# Nanobody substitutions against translation initiation factor 2 subunit beta

Our target was translation initiation factor 2 subunit beta from an unclassified Candidatus Bathyarchaeota.

Target sequence: MLNLEDWAHLKELPYSLLDKVKYLLSPQYFPEEPMASSSYEEMLRRALTLLPKKPVKSERFMIPSADTVIVGNRTIIRNFKTIASTLNRKPEHLLRFLCKEAGSAGSLRDDMAEIHGKFSRSQVNRFIRRYVQSYVICPVCKRPDTHLEKHERILYIVCDACGARSPVITR

Starting nanobody, numbered sequentially rather than by an antibody scheme: EVQLVESGGGLVQAGGSLRLSCVASGITISSHNMAWYRQPPGNERDWVATITSDGTNYADSVKGRFTVSRDNAKNTLYLQMNSLEPEDTATYYCWDADNDIWGQGTLVTVSS

The two are predicted to dock like this:
Amino acid sequence: MLNLEDWAHLKELPYSLLDKVKYLLSPQYFPEEPMASSSYEEMLRRALTLLPKKPVKSERFMIPSADTVIVGNRTIIRNFKTIASTLNRKPEHLLRFLCKEAGSAGSLRDDMAEIHGKFSRSQVNRFIRRYVQSYVICPVCKRPDTHLEKHERILYIVCDACGARSPVITR
Amino acid sequence: EVQLVESGGGLVQAGGSLRLSCVASGITISSHNMAWYRQPPGNERDWVATITSDGTNYADSVKGRFTVSRDNAKNTLYLQMNSLEPEDTATYYCWDADNDIWGQGTLVTVSS
């Protein structure tokens, strides 16, 4: 663990702020989770007793392929809400990313998304895979069981399987 | 303050040409995914063209007539419009997809 004195000395390095953040957030310096309380252990125990006792059927993460339809100058993703729920992410966050990657605006309608422009199924799936790699897959254990937390303007991938907190590095 | 400012609109006869400019200030757009949109009078905003690192993409109605480009030294996005038709009459908007920022628009009127 990097102590407080080491943090102060990092200001004197010639690295950019982003490089310093990456260095401090590397696996060897990852901050310990602030969840080490006895009440947390009690809540976890209760949650485990409420879980269904069904066997885990699959170890592999499967993203549904986008069900795309091109109508005029627009691309409709008919199973969008299902994709977002499979990724355990808000549809709005996923759509914003797809719009950014596509360079086109879009909107949500019911369970579907609409993106301006003509994009094939393979192009949409590629954008979704980029989203998964950037925001969903834990960089440490490679499991998709993650959620996002924002702390001091830095977005973190927090893994529910291994407990790692890894910064999201985007443009 | 981050702004996109469109210019170059005006009145032009059918068959004519016009080049729109979108100048960015407060940000650098050289690597951003950018688009042109237009809003015809009394209608909703329609997609026109997109430029990304993967290339360019155009709405069917403008393909072959319009060209989107940028000049990184001038921090400017362009839309070259050729063979203009009366249905191209609209307010044209520049959009920075990376930042979700719109310009204020420039009016293009194509007379027959």

Every structure and binding effect here came from computation, not measurement.

## Round 1: A35N and A59T

We began with two binder alanines: A35 in CDR1 grazed target G103, and A59 in CDR2 grazed target N73. The thing to know about A35N with A59T is that it greatly weakened the predicted interaction. The nanobody adopted a different pose, with N35 making no steady contact and T59 just reaching target Y156. Perhaps the original pose lacked room for a larger side chain.

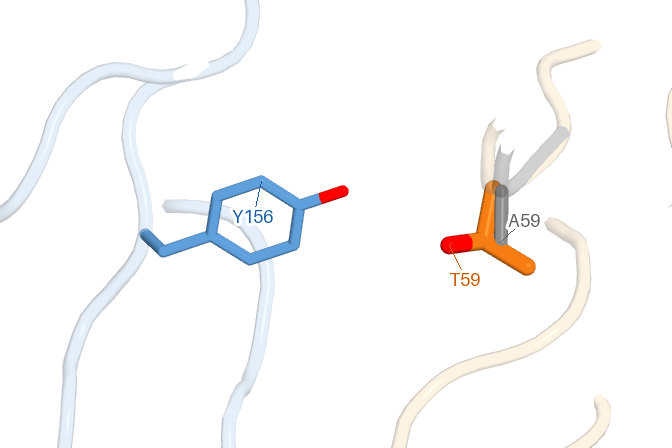
A59T near target Y156, with the old binder laid onto the new pose, the old side chain in gray, the new in orange and target residues in blue. Here and below, any dashes link polar atoms that lie close in one sampled model; the text counts only contacts that most of the models share.

## Round 2: D54R and D98G

Binder D54, in CDR2, lightly touched target R126 and R130. D98, in CDR3, hydrogen-bonded through its backbone to target R96, lay against K100 and formed a salt bridge with R171. The D54R/D98G variant lost much of its predicted affinity. No reliable pose emerged. Placing arginine beside arginines may have caused repulsion, though glycine could also have loosened CDR3.

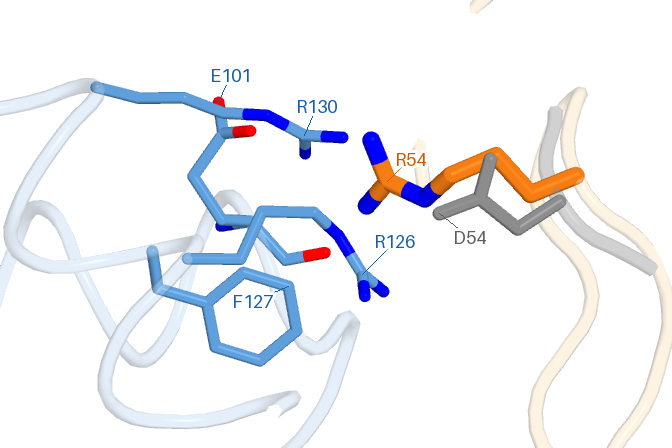
D54R laid onto the earlier pose, with target E101, R126, F127 and R130.

## Round 3: N33R and W95Q

In the binder's CDR1, N33 hydrogen-bonded to the backbone of target K100, while W95 in CDR3 rested on the target's G103–A105 loop. Against the incumbent, still our starting design, the N33R/W95Q variant lost heavily on predicted affinity. The model could not place it with confidence. Arginine may have been too bulky, and glutamine lacks tryptophan's broad packing face.

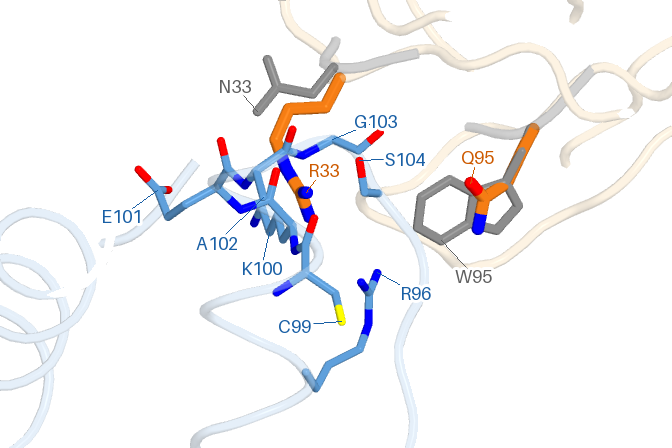
N33R and W95Q laid onto the earlier pose, with target R96 and C99–S104.

## Round 4: N57F and D98H

Binder N57, in CDR2, only brushed target K118 and F119; D98 met target R96, K100 and R171. Predicted binding, given N57F and D98H, stayed about level, and the incumbent remained. F57 found no steady partner. H98 retained the R96 backbone bond and K100 packing without the salt bridge, suggesting that the bridge was dispensable.

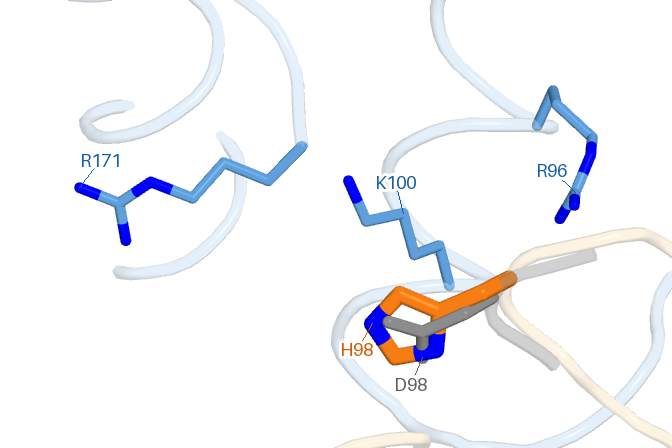
D98H with target R96, K100 and R171.

## Round 5: W95Y and D98A

These substitutions changed the binder tryptophan covering target G103–A105 and the aspartate paired with target R171. The thing to know about W95Y with D98A is that it left the predicted interaction essentially alone, so neither was kept. Y95 still covered target S104 and A105, while A98 scarcely reached R96 and K100. Binder T50 lost its bond to target G103, but binder N33 now packed there, and binder N57 bonded to target K118's backbone. Another aromatic ring evidently could serve at 95.

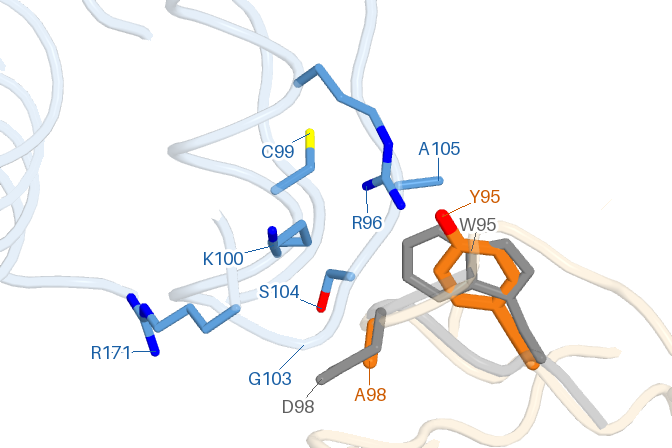
W95Y and D98A with target R96, C99, K100, G103–A105 and R171.

## Round 6: A97L and D98E

Binder A97, in CDR3, sat against target G103 and, like its neighbor D98, bonded through its backbone to target R96. The A97L/D98E variant lost a great deal of predicted affinity. It had no dependable pose. Since position 98 had already tolerated changes, crowding by leucine was the likelier explanation.

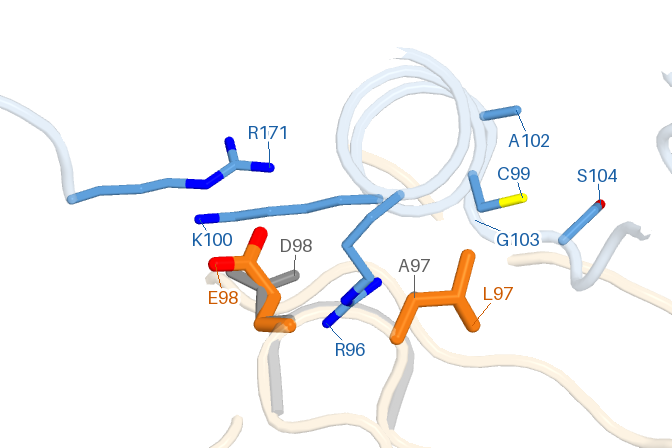
A97L and D98E laid onto the earlier pose, with target R96, C99, K100, A102–S104 and R171.

## Round 7: A97S and D100H

Here the binder alanine beside target G103 changed along with CDR3's D100, which skimmed target R96. Against the incumbent, the A97S/D100H variant lost by a wide margin on predicted affinity. The pose shifted: S97 packed on target A105 and bonded to G106's backbone, while H100 lay against target E92. Either added polarity at 97 or lost negative charge near R96 could have disfavored the original arrangement.

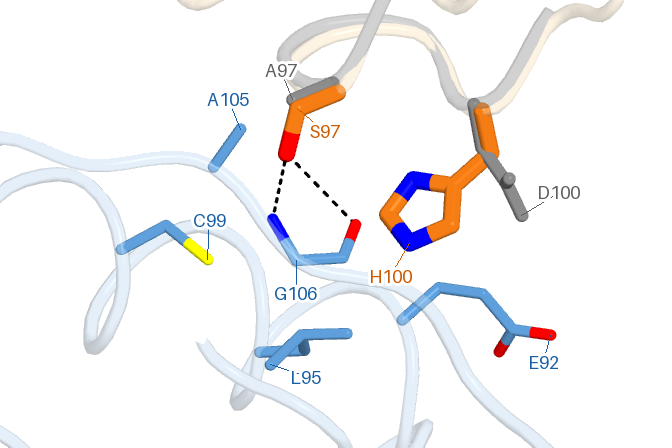
A97S and D100H, with the old binder laid onto the new pose, near target E92, L95, C99, A105 and G106.

## Round 8: T52N and D98Y

Binder T52, in CDR2, made only glancing contact with target E101–G103, and D98 still held its salt bridge to target R171. Predicted binding, given T52N and D98Y, rose, and this became the incumbent. N52 packed on target A102 and hydrogen-bonded to its backbone. Y98 kept the R96 bond and leaned against R171. Binder D54 and N57 also gained bonds to target Q123 and the K118 backbone, respectively. Asparagine's amide plausibly suited the exposed backbone, but we could not divide the credit.

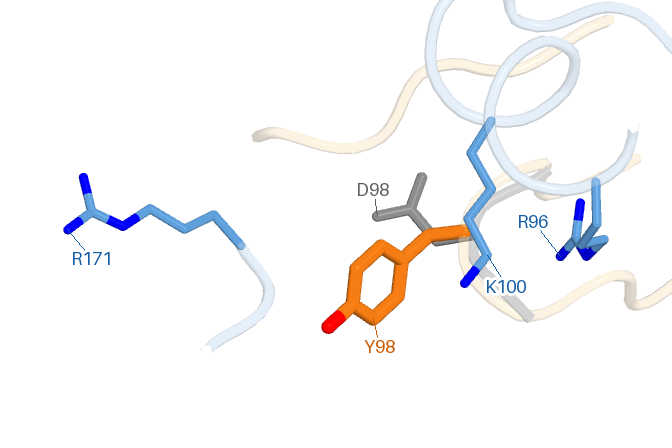
D98Y with target R96, K100 and R171.

## Round 9: A35Y and D100Q

In the new incumbent, binder A35 barely reached target G103, and D100 packed against target R96. The thing to know about A35Y with D100Q is that it severely weakened the predicted interaction. No convincing pose was found. As in round 1, position 35 may have lacked space, although removing the charge at 100 could also have mattered.

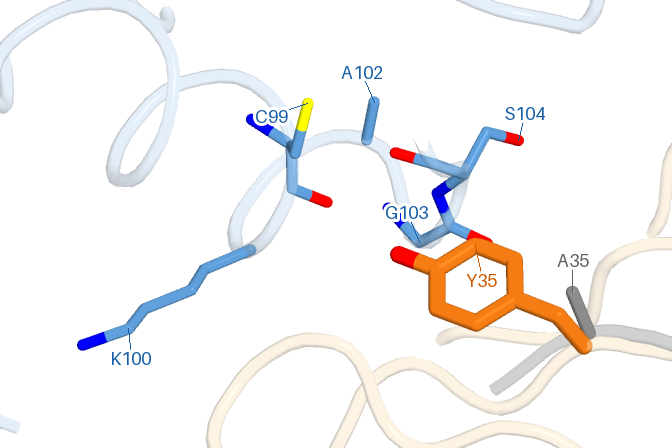
A35Y laid onto the earlier pose, with target C99, K100 and A102–S104.

## Round 10: N33S and S53P

Binder N33 now bonded to the backbones of target K100 and E101, while S53 in CDR2 grazed target R130. The N33S/S53P variant lost predicted affinity. S33 preserved those bonds, but P53 had no steady contact. The binder lost N52's packing on A102, D54's bond to Q123 and Y98's bond to R96, despite gaining a D54 salt bridge to target R130 and N57 packing on target K118. Proline's rigid ring may have reshaped CDR2.

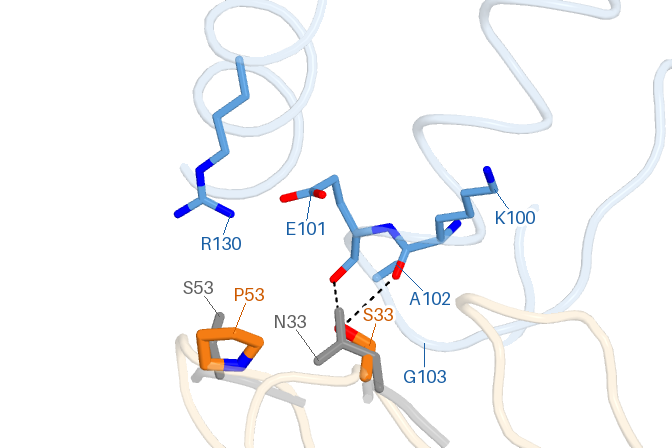
N33S and S53P with target K100–G103 and R130.

## Round 11: N33F and W95R

We returned to binder N33, bonded to target K100 and E101, and W95, lying across target G103–A105. Against the incumbent, the N33F/W95R variant lost badly on predicted affinity. Its placement was uncertain. Phenylalanine cannot make asparagine's side-chain hydrogen bonds, and arginine replaced a broad ring with a flexible, charged chain; either might explain the loss.

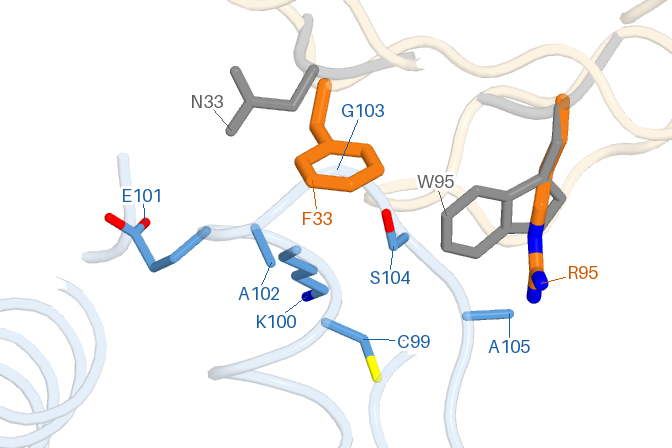
W95R and N33F laid onto the earlier pose, with target C99–A105.

## Round 12: N52Q and A97S

Binder N52 bonded to and packed on target A102. A97 bonded to target R96 and nestled against K100 and G103. Predicted binding, given N52Q and A97S, dropped sharply. Yet both positions kept their contacts, with Q52 adding a bond to target E101's backbone and S97 one to K100's. Binder D54 lost its bond to target Q123, but the contacts did not explain so large a drop.

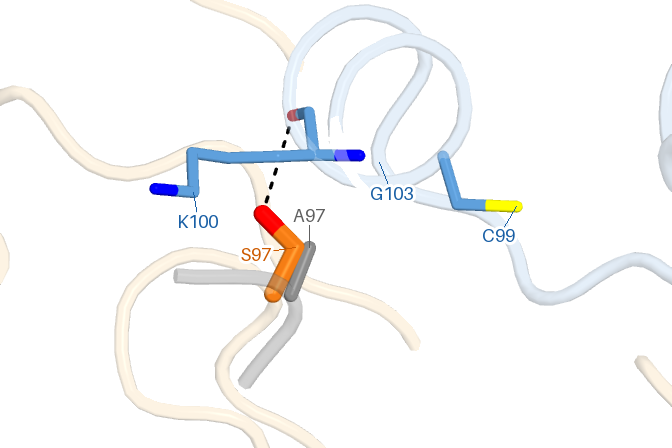
A97S with target C99, K100 and G103.

## Round 13: D54S and Y98W

Binder D54 now engaged a target helix, hydrogen-bonding to Q123 and forming a salt bridge with R126. Binder Y98 bonded to target R96 and packed on R171. The thing to know about D54S with Y98W is that it weakened the predicted interaction. S54 only brushed its former partners, and W98 packed on target K100 and R171 without the R96 bond. Losing those polar contacts probably outweighed the extra packing.

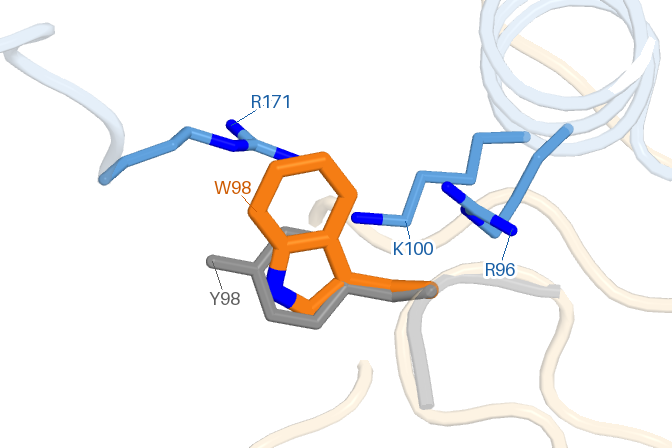
Y98W with target R96, K100 and R171.

## Round 14: D54A and N57S

Both binder positions made polar contacts: D54 with target Q123 and R126, and N57 with target K118's backbone. The D54A/N57S variant suffered a large loss of predicted affinity. A54 hardly touched Q123, and S57 held no steady contact. Shortening both side chains likely loosened CDR2's grip.

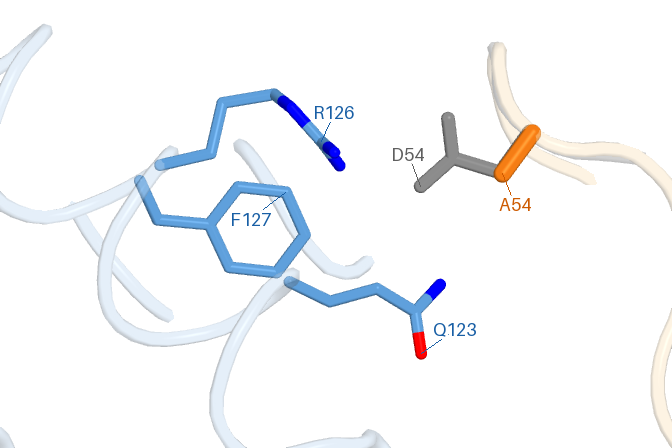
D54A with target Q123, R126 and F127.

## Round 15: N57Y and Y98E

Again binder N57 gave up its bond to target K118, this time alongside a change at Y98, which met target R96 and R171. Against the incumbent, the N57Y/Y98E variant won on predicted affinity and took its place. Y57 packed on target F119 and hydrogen-bonded to Q123, while E98 retained only the backbone bond to R96. Tyrosine offers both a ring and a hydroxyl, which may explain why it settled where phenylalanine had not, although its contribution was never isolated.

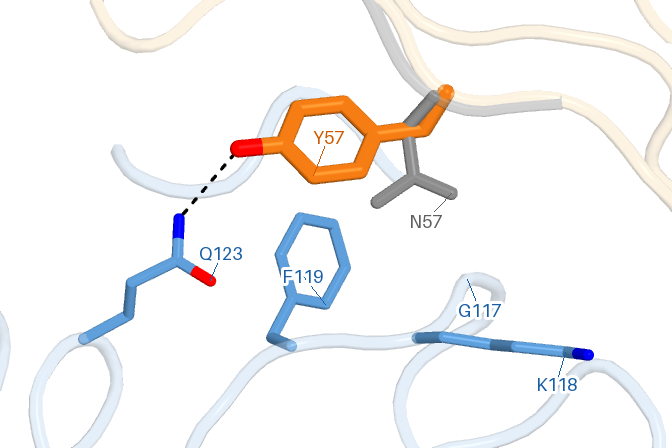
N57Y with target G117, K118, F119 and Q123.

## Round 16: N33Y and N52W

These binder asparagines both bonded to target backbone, N33 at K100 and E101, and N52 at A102. Predicted binding, given N33Y and N52W, fell steeply. No trustworthy pose remained. Large rings probably could not fit where compact amides had approached the main chain.

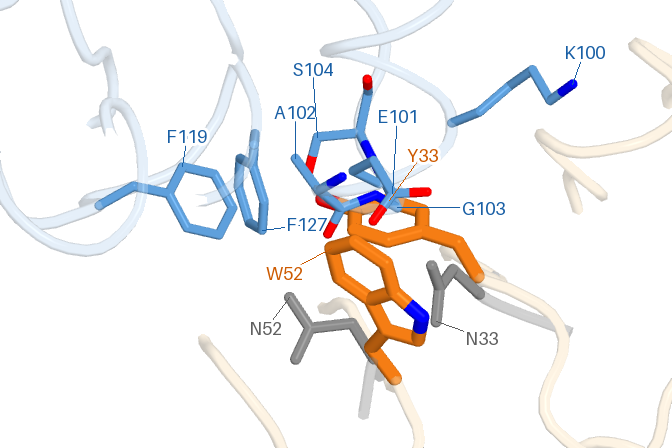
N52W and N33Y laid onto the earlier pose, with target K100–S104, F119 and F127.

## Round 17: D54I and A97H

Binder D54 still held target Q123 and R126, and A97 met target R96 and G103. The thing to know about D54I with A97H is that it greatly weakened the predicted interaction. The model settled on no clear pose. Isoleucine could not form the salt bridge, and histidine may have crowded the target loop.

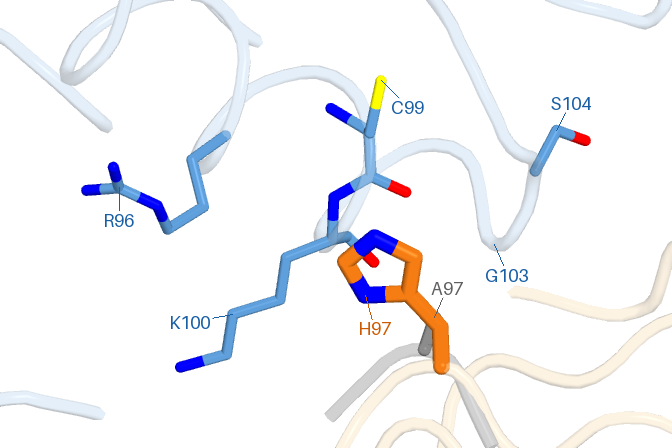
A97H laid onto the earlier pose, with target R96, C99, K100, G103 and S104.

## What the predictions favored

The best design came from round 15 and carried T52N, N57Y and D98E. Its modelled interface was confident, and its predicted binding far exceeded that of the start.

Final sequence: EVQLVESGGGLVQAGGSLRLSCVASGITISSHNMAWYRQPPGNERDWVATINSDGTYYADSVKGRFTVSRDNAKNTLYLQMNSLEPEDTATYYCWDAENDIWGQGTLVTVSS

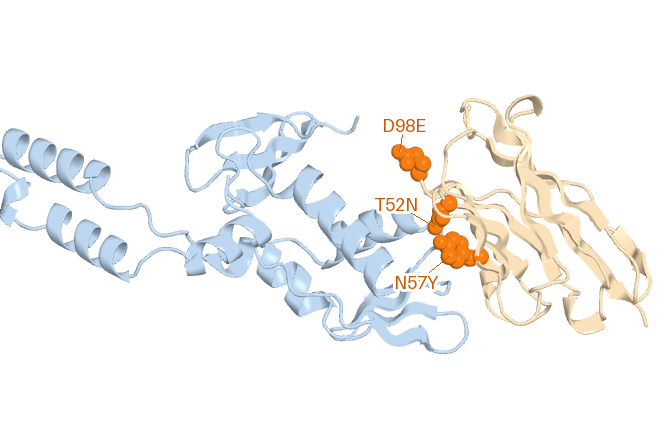
The final complex, with the target in pale blue, the binder in pale orange and side chains that differ from the start as orange spheres.

So what did this target want? Along its K100–A105 stretch, the predictions favored compact polar binder residues, N33, T50 and N52, that bonded to backbone, plus an aromatic ring at 95. They favored binder D54 facing target Q123 and R126, and Y57 bridging target F119 and Q123. Near target R96, they favored binder A97 and D100, while position 98 accepted varied side chains and needed no salt bridge.

The binder's framework contributed too: Y37 met target A105 and H116, W47 packed on N73, H116 and G117, and D60 engaged N73 and K118. These positions, like T50, were never varied.

The predictions argued against bulk at binder positions 33 and 52, anything larger than alanine at 35 or 97, proline at 53, losing the aromatic ring at 95, and removing the acid at 54 or 100. Because every substitution came with a partner, each of these preferences remained an inference.